Designing a minibinder against a Mycoplasmopsis DUF1492 protein

A phenylalanine sits at one end of a strip of greasy side chains, and a tyrosine at the other. The strip belongs to our target, a DUF1492 domain-containing protein from Mycoplasmopsis, possibly represented here by just one domain. All structures and binding effects below are computed rather than measured, and may be mistaken.

Target sequence: MNREKETHIAPFIFVTQETNENLIKNKDNYNFQLSLMKKLFDSYDNYKDEMIKKLLSLKFKNEYLLKDTTKEIQQVEKCLEDKNNVIHTILNYLTPRNAWIIEKCYLDKVTKHNTTWYSDHFSKTTFYKYKKEAVSQFVNYFYNTIIST

Starting binder, 73 residues: QSESELKQQIASLESIIERVKSLLKFMSEESDDDDSSNFEIFKYLLKVILEFVEEQKRKLKKKLKKIEKKKKQ

Predicted starting complex, target first:
């Protein structure tokens, strides 16, 4: 029953991991997941940076160049709104520990570029075990979002 | 053999590509209305993922070609 729901949620990734070593080795699958995570979150950061630049430009035009950009400002602010964001929606489906690890590794501006933060909480071995679990869960739900939508 | 695994991985990536393309087409047709701005990040990320998965498929196809060339020798 739980296995059927898990298989339905992530049939592509879950089937690959469960079928056998010949389809995808665990290391190769995790390396693919890490590459996907890097691409996804780098692109997310870039998108947000470009929208922030656009917002500042629209505010400048509105305030100092006598152009009415109010509607465009509102549209950009909606695009930056976190509550409808697919990234944060997926984080809400993760276990609290896994969501926290993803936030620290990929979203938090202080810790995403500096991995020393985990030593206050975990041994190195434990941290990388938990990171692997968190990444797998995130990718599983991201894939489920693609399939279900 | 590694050849069989590569073929299965390529097929899996092709399935994802077709699903993402279908979803992007659907979102493009529906989003011409006034309420789709909430999903603009998702649409953007899907386009990025499509490019990423197609690049990974190209890499796997190059590996497969290498194996087939080696067998010819």
């Amino acid at each position: 029953m739980n296995r059927e729901k898990e298989t339905h949620i992530a049939p592509f990734i879950f089937v690959t991991q469960e079928t056998n070593e010949n389809l995808i080795k665990n290391k190769d699958n995790y390396n693919f997941q890490l590459s996907l995570m890097k691409k996804l979150f780098d692109s997310y950061d870039n998108y947000k940076d470009e929208m922030i630049k656009k917002l500042l430009s629209l505010k400048f035009k509105n305030e100092y160049l006598l152009k009415d950009t109010t509607k465009e400002i509102q549209q950009v602010e909606k695009c930056l709104e976190d509550k409808n964001n697919v990234i944060h929606t997926i984080l809400n489906y993760l276990t609290p520990r896994n969501a926290w690890i993803i936030e620290k590794c990929y979203l938090d501006k202080v810790t995403k570029h500096n991995t020393t933060w985990y030593s206050d909480h975990f041994s190195k071995t434990t941290f990388y075990k938990y990171k692997k679990e968190a990444v797998s869960q995130f990718v599983n739900y991201f894939y489920n979002t693609i399939i279900s939508t | 053999q590694s050849e069989s695994e590569l073929k299965q991985q390529i097929a899996s990536l092709e399935s994802i590509i077709e699903r993402v393309k279908s979803l992007l087409k659907f979102m493009s047709e529906e989003s011409d209305d006034d309420d789709s701005s909430n999903f603009e990040i998702f649409k953007y990320l899907l386009k990025v993922i499509l490019e990423f998965v197609e690049e990974q498929k190209r890499k796997l196809k190059k590996k497969l070609k290498k194996i087939e060339k080696k067998k010819k020798q």

That phenylalanine is target F32, and the tyrosine is Y47. The binder lays its second helix along the strip, while its first helix reaches the target's C-terminal end. Each candidate mutates the working design, meaning the best so far, and is compared with it.

1. E40D/L45G brings a large predicted loss. Both mutations are in helix 2, where binder L45 rests against target L40, S43, Y44 and I87, while E40 only grazes Y47. The candidate has no reliable modelled pose. Glycine removes a central hydrophobic side chain and tends to destabilize helices, making it the likelier cause, though the mutations are not separated.

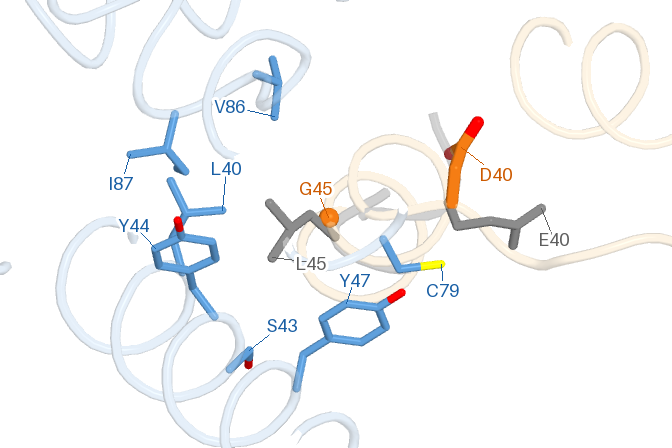
L45G and E40D overlaid on the earlier pose near target L40, Y44, Y47 and I87, with old side chains gray, new ones orange and target residues blue. Here and below, any dashes link polar atoms that lie close in one sampled model; some don't hold up in repeat predictions, and the text doesn't count them.

2. E5T leaves predicted affinity about level. Early in helix 1, the glutamate brushes target E21 and K25, and threonine makes no lasting contact. The binder shifts and its S37 gains a hydrogen bond to target D82, but position 5 appears peripheral.

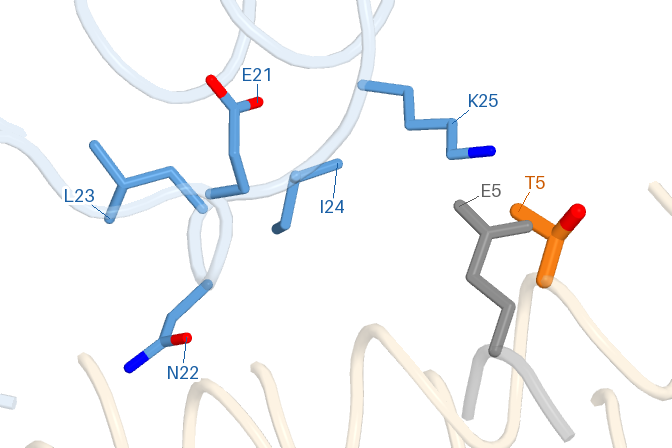
E5T beside target E21 through K25.

3. I49V/Q56G is predicted to weaken binding sharply. In helix 2, I49 touches target L36, L40 and F142, whereas the shorter valine keeps only F142. Glycine gives up Q56's contact with target F32, and the pose moves. Thinner packing or a looser helix could be responsible, but neither mutation can be singled out.

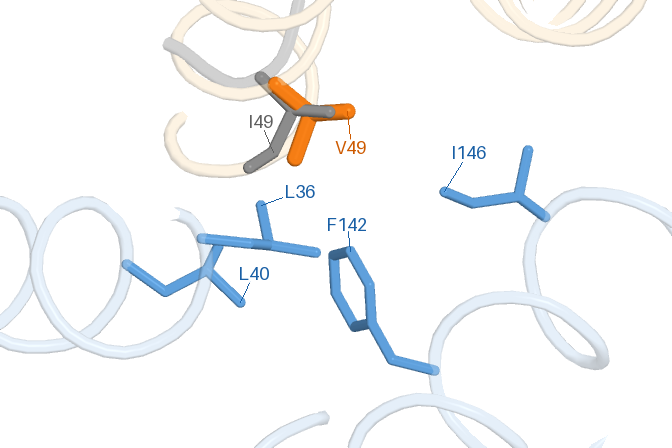
I49V among target L36, L40, F142 and I146.

4. With F42M/F52N, predicted affinity falls steeply. Two aromatic rings leave helix 2: F42 lies against target V86 and T145, and F52 against F32, S35, L36 and K39. No dependable pose emerges. Flexible methionine and small, polar asparagine are plausibly poor substitutes for broad nonpolar faces.

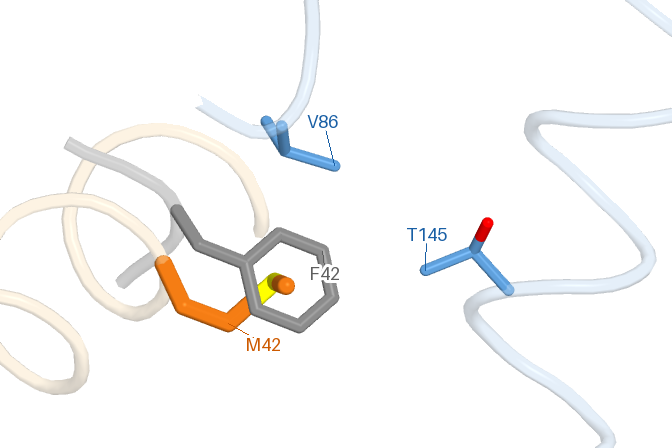
F42M overlaid on the earlier pose beside target V86 and T145.

5. L13N/Y44V is predicted to bind much worse. Binder Y44, in helix 2, leans on target S43 and Y47, which valine hardly reaches. In helix 1, position 13 trades a faint contact with target F32 for one with N26. The binder resettles, pulling its L45 off target S43 and Y44. Losing the ring's reach may contribute, as may putting a polar group at 13.

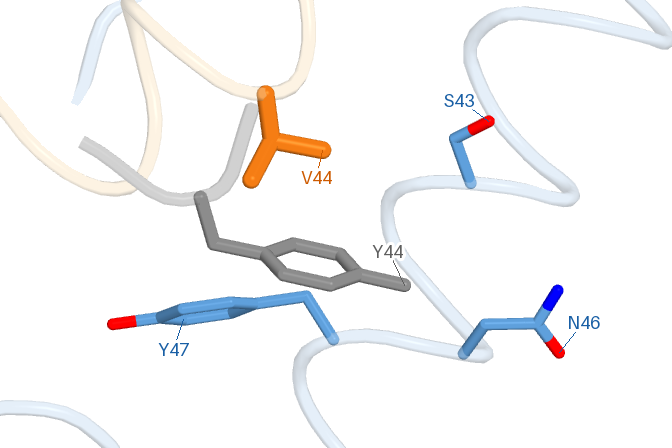
Y44V next to target S43, N46 and Y47.

6. I41L gives a predicted gain and becomes the working design. Near the start of helix 2, leucine retains isoleucine's contacts with target Y44, Y47 and N85 and adds V86, although binder L45 loses target S43 and Y44. Leucine branches farther from the backbone, which may fit this hollow better, and it generally suits helices.

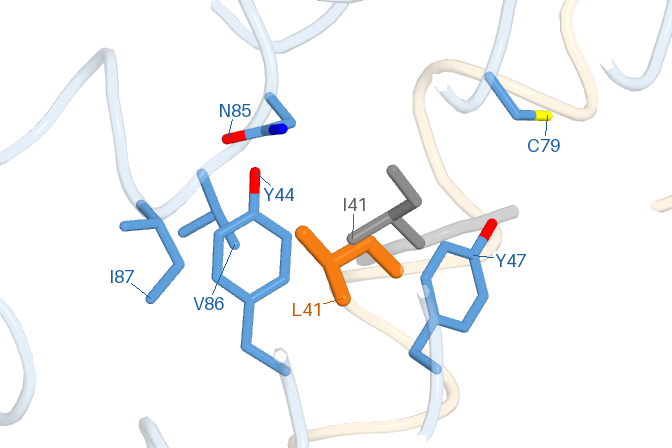
I41L among target Y44, Y47, N85 and V86.

7. S12Q/F42G is expected to hurt badly. In helix 1, serine skims target N22, while the longer glutamine reaches target L23. In helix 2, F42 now covers target F12 and V86, and glycine leaves only a trace of the F12 contact. The pose shifts, and new contacts from binder N38 and L46 apparently cannot compensate. Both candidates lacking the ring at 42 fare poorly, though each has a second mutation.

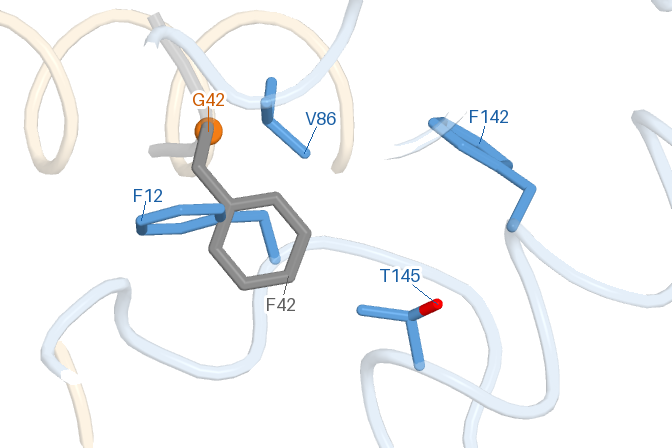
F42G near target F12, V86, F142 and T145.

8. F26R/I49V is predicted to strengthen binding, and both mutations are carried forward. F26, in helix 1, has no stable target contact, but arginine hydrogen-bonds to the backbone of the target's last residue, T149. Valine again keeps F142 while losing target L36 and L40, and the binder moves. The new bond may explain the gain. Evidently V49 can be tolerated, which turns suspicion in candidate 3 toward Q56G.

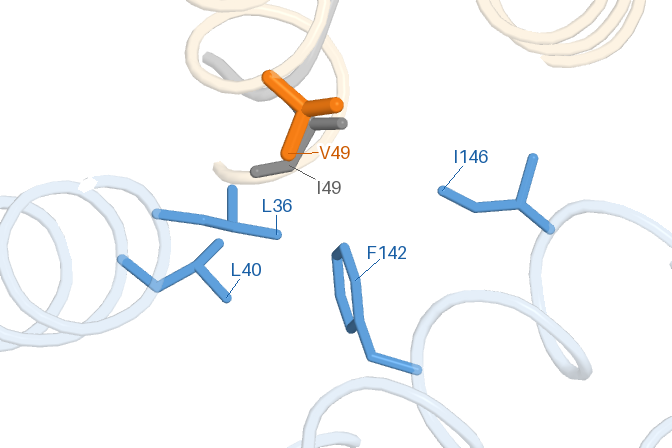
I49V with target L36, L40, F142 and I146.

9. Predicted affinity drops far with L13D/L45I. Binder L13 now sits against target F32, a contact aspartate loses. Isoleucine at 45 keeps target I87 but exchanges L40 for F142. The shifted pose also brings binder E30 close to target E6, pairing two negative charges. A charge in place of a greasy contact and altered branching at the center are both plausible costs.

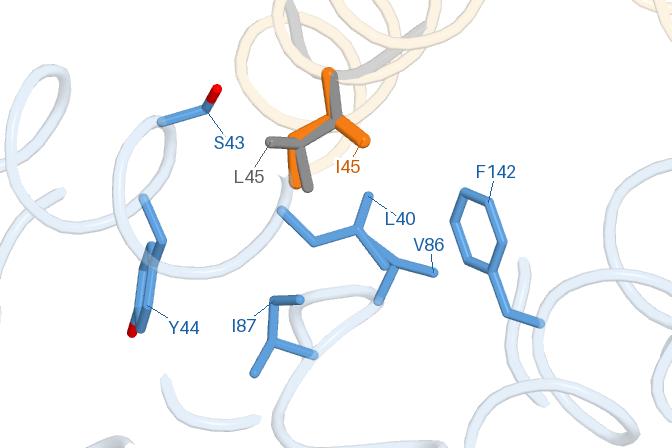
L45I among target L40, I87 and F142.

10. Y44F/F52H produces a large predicted loss. Without its hydroxyl, binder residue 44 keeps target S43 but loses Y47. Histidine at 52 hydrogen-bonds to target S35 and still touches L36, yet lets go of F32 and K39 as the pose changes. Together with candidate 4, this suggests that a polar group at 52 cannot replace phenylalanine's coverage, although Y44F may share the blame.

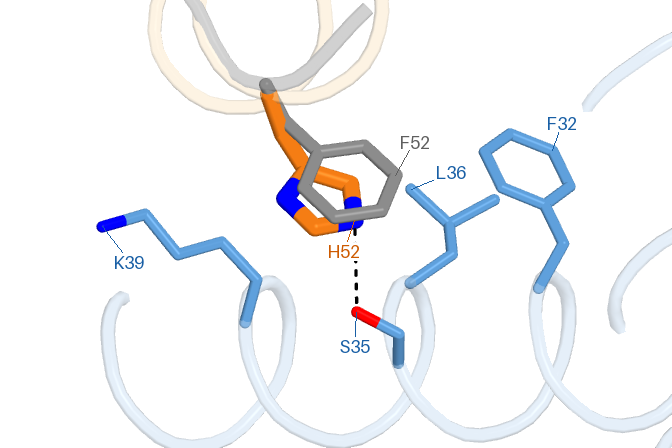
F52H facing target F32, S35, L36 and K39.

11. F39V/E40Q is predicted to bind about as well. At the start of helix 2, F39 touches target H8 and E40 grazes Y47, and neither replacement holds a contact. The binder shifts, its N38 forming hydrogen bonds to target D82 and the N84 backbone. The lost contacts seem either minor or offset.

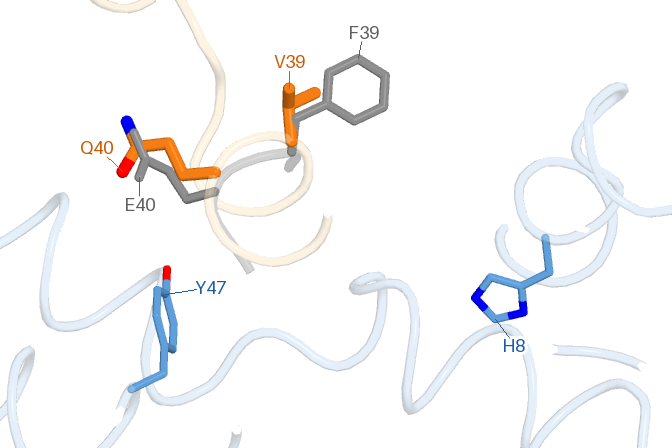
F39V and E40Q near target H8 and Y47.

12. V48I makes no appreciable difference to predicted affinity. Midway along helix 2, both side chains meet target K39 and S43. Despite a shift in pose, the extra carbon finds no new partner.

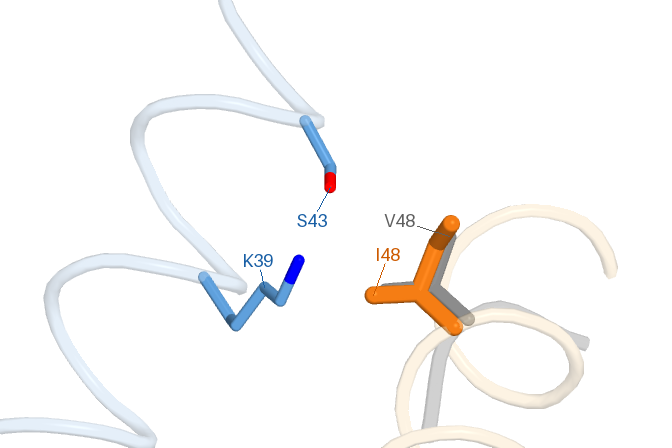
V48I beside target K39 and S43.

13. R19K/F39V also leaves predicted binding roughly unchanged. In helix 1, R19 lies against target I146 and I147 and hydrogen-bonds to the I147 backbone. Lysine merely skims Y143, I147 and S148, while V39 again loses target H8. Binder N38 gains contacts in the shifted pose, so arginine's bond looks replaceable.

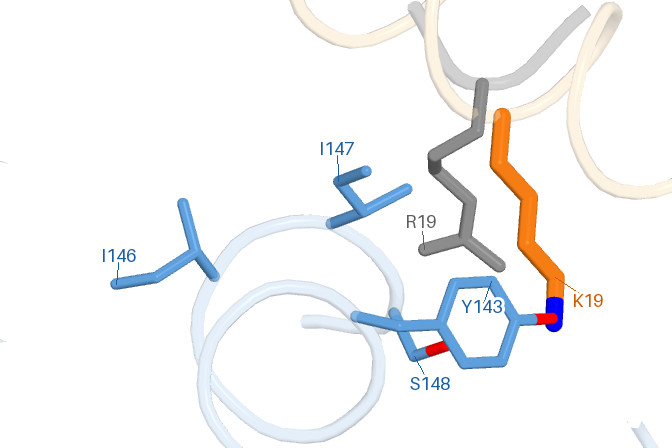
R19K near target Y143, I146, I147 and S148.

14. R19G/V20Y is expected to hurt considerably. Glycine retains only a faint touch on target I147, while tyrosine adds Y143 to valine's contact with I146. The binder moves, and both its L23 and R26 lose target T149. Since lysine at 19 is tolerated, the bulky ring or a glycine-weakened helix 1 seems a likelier cause than the missing arginine bond.

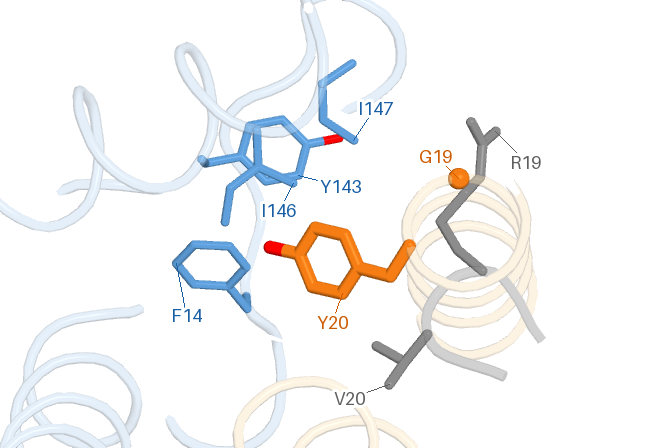
V20Y and R19G near target F14, Y143, I146 and I147.

15. E40V is neutral for predicted affinity. Valine sits more firmly against target Y47 than glutamate does, but more contact at this edge position brings no evident benefit.

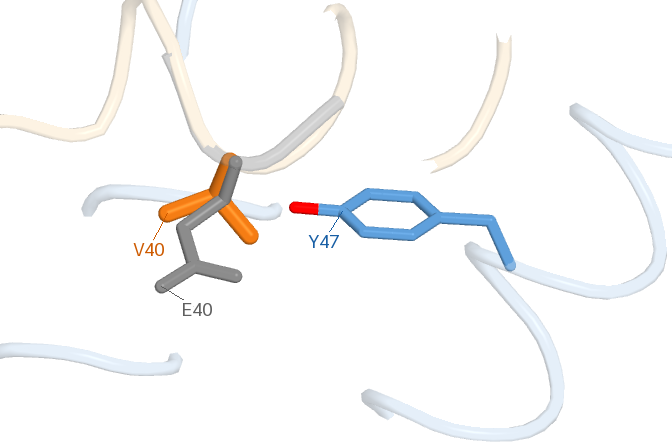
E40V beside target Y47.

16. R19E/S37F is predicted to bind better, and both mutations are kept. In the loop between the helices, S37 hardly touches target C79, whereas phenylalanine nestles against I9, N84, N85 and V86. Glutamate at 19 loses the backbone bond and only brushes target I146 and I147. The new pose adds hydrogen bonds from binder D35's backbone to target K78 and from N38 to Y47. Burying the ring is the likeliest source of the gain, though it is never tested alone.

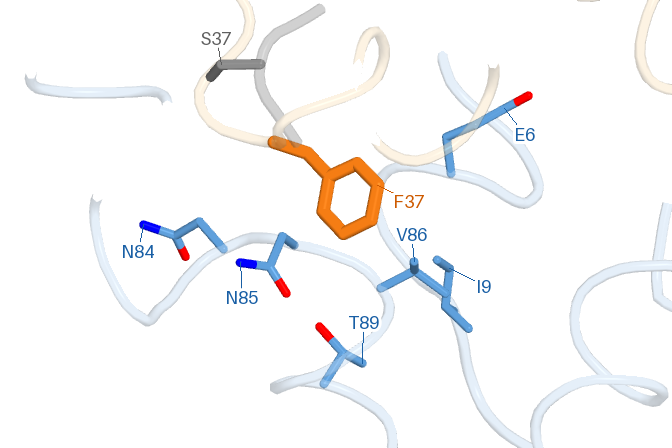
S37F near target I9, N84, N85 and V86, with the old binder overlaid on the new pose.

Candidate 16 is the best overall. It carries R19E/F26R/S37F/I41L/I49V, has a confidently modelled interface, and is predicted to bind far better than the starting design.

Final sequence: QSESELKQQIASLESIIEEVKSLLKRMSEESDDDDSFNFELFKYLLKVVLEFVEEQKRKLKKKLKKIEKKKKQ

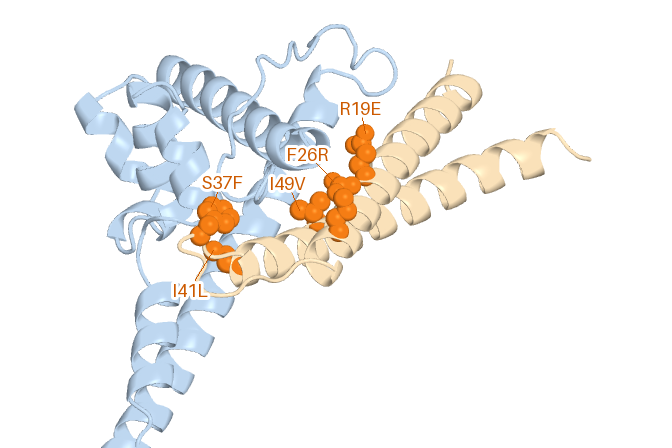
The final complex, with the target pale blue, the binder pale orange and side chains that differ from the start as orange spheres.

For this target, the predictions favor a continuous hydrophobic face on helix 2. That means leucine at binder position 41 against target Y44 and Y47, phenylalanine at 42 on V86, leucine at 45 on L40 and I87, and phenylalanine at 52 over F32 and L36. Tyrosine at 44 flanks this face, and modest aliphatic side chains suffice at 48 and 49.

Around that core, they favor an aromatic at loop position 37, leucine at 13 against target F32, a compact side chain at 20, and arginine at 26 reaching the target's terminus. Positions 5, 19, 39 and 40 appear more forgiving.

The changes to avoid are glycine in the contacting helices, polar replacements at 13 or 52, and loss of the rings at 42 and 44. Most of this evidence comes from paired mutations, with I41L the only predicted gain isolated to one change.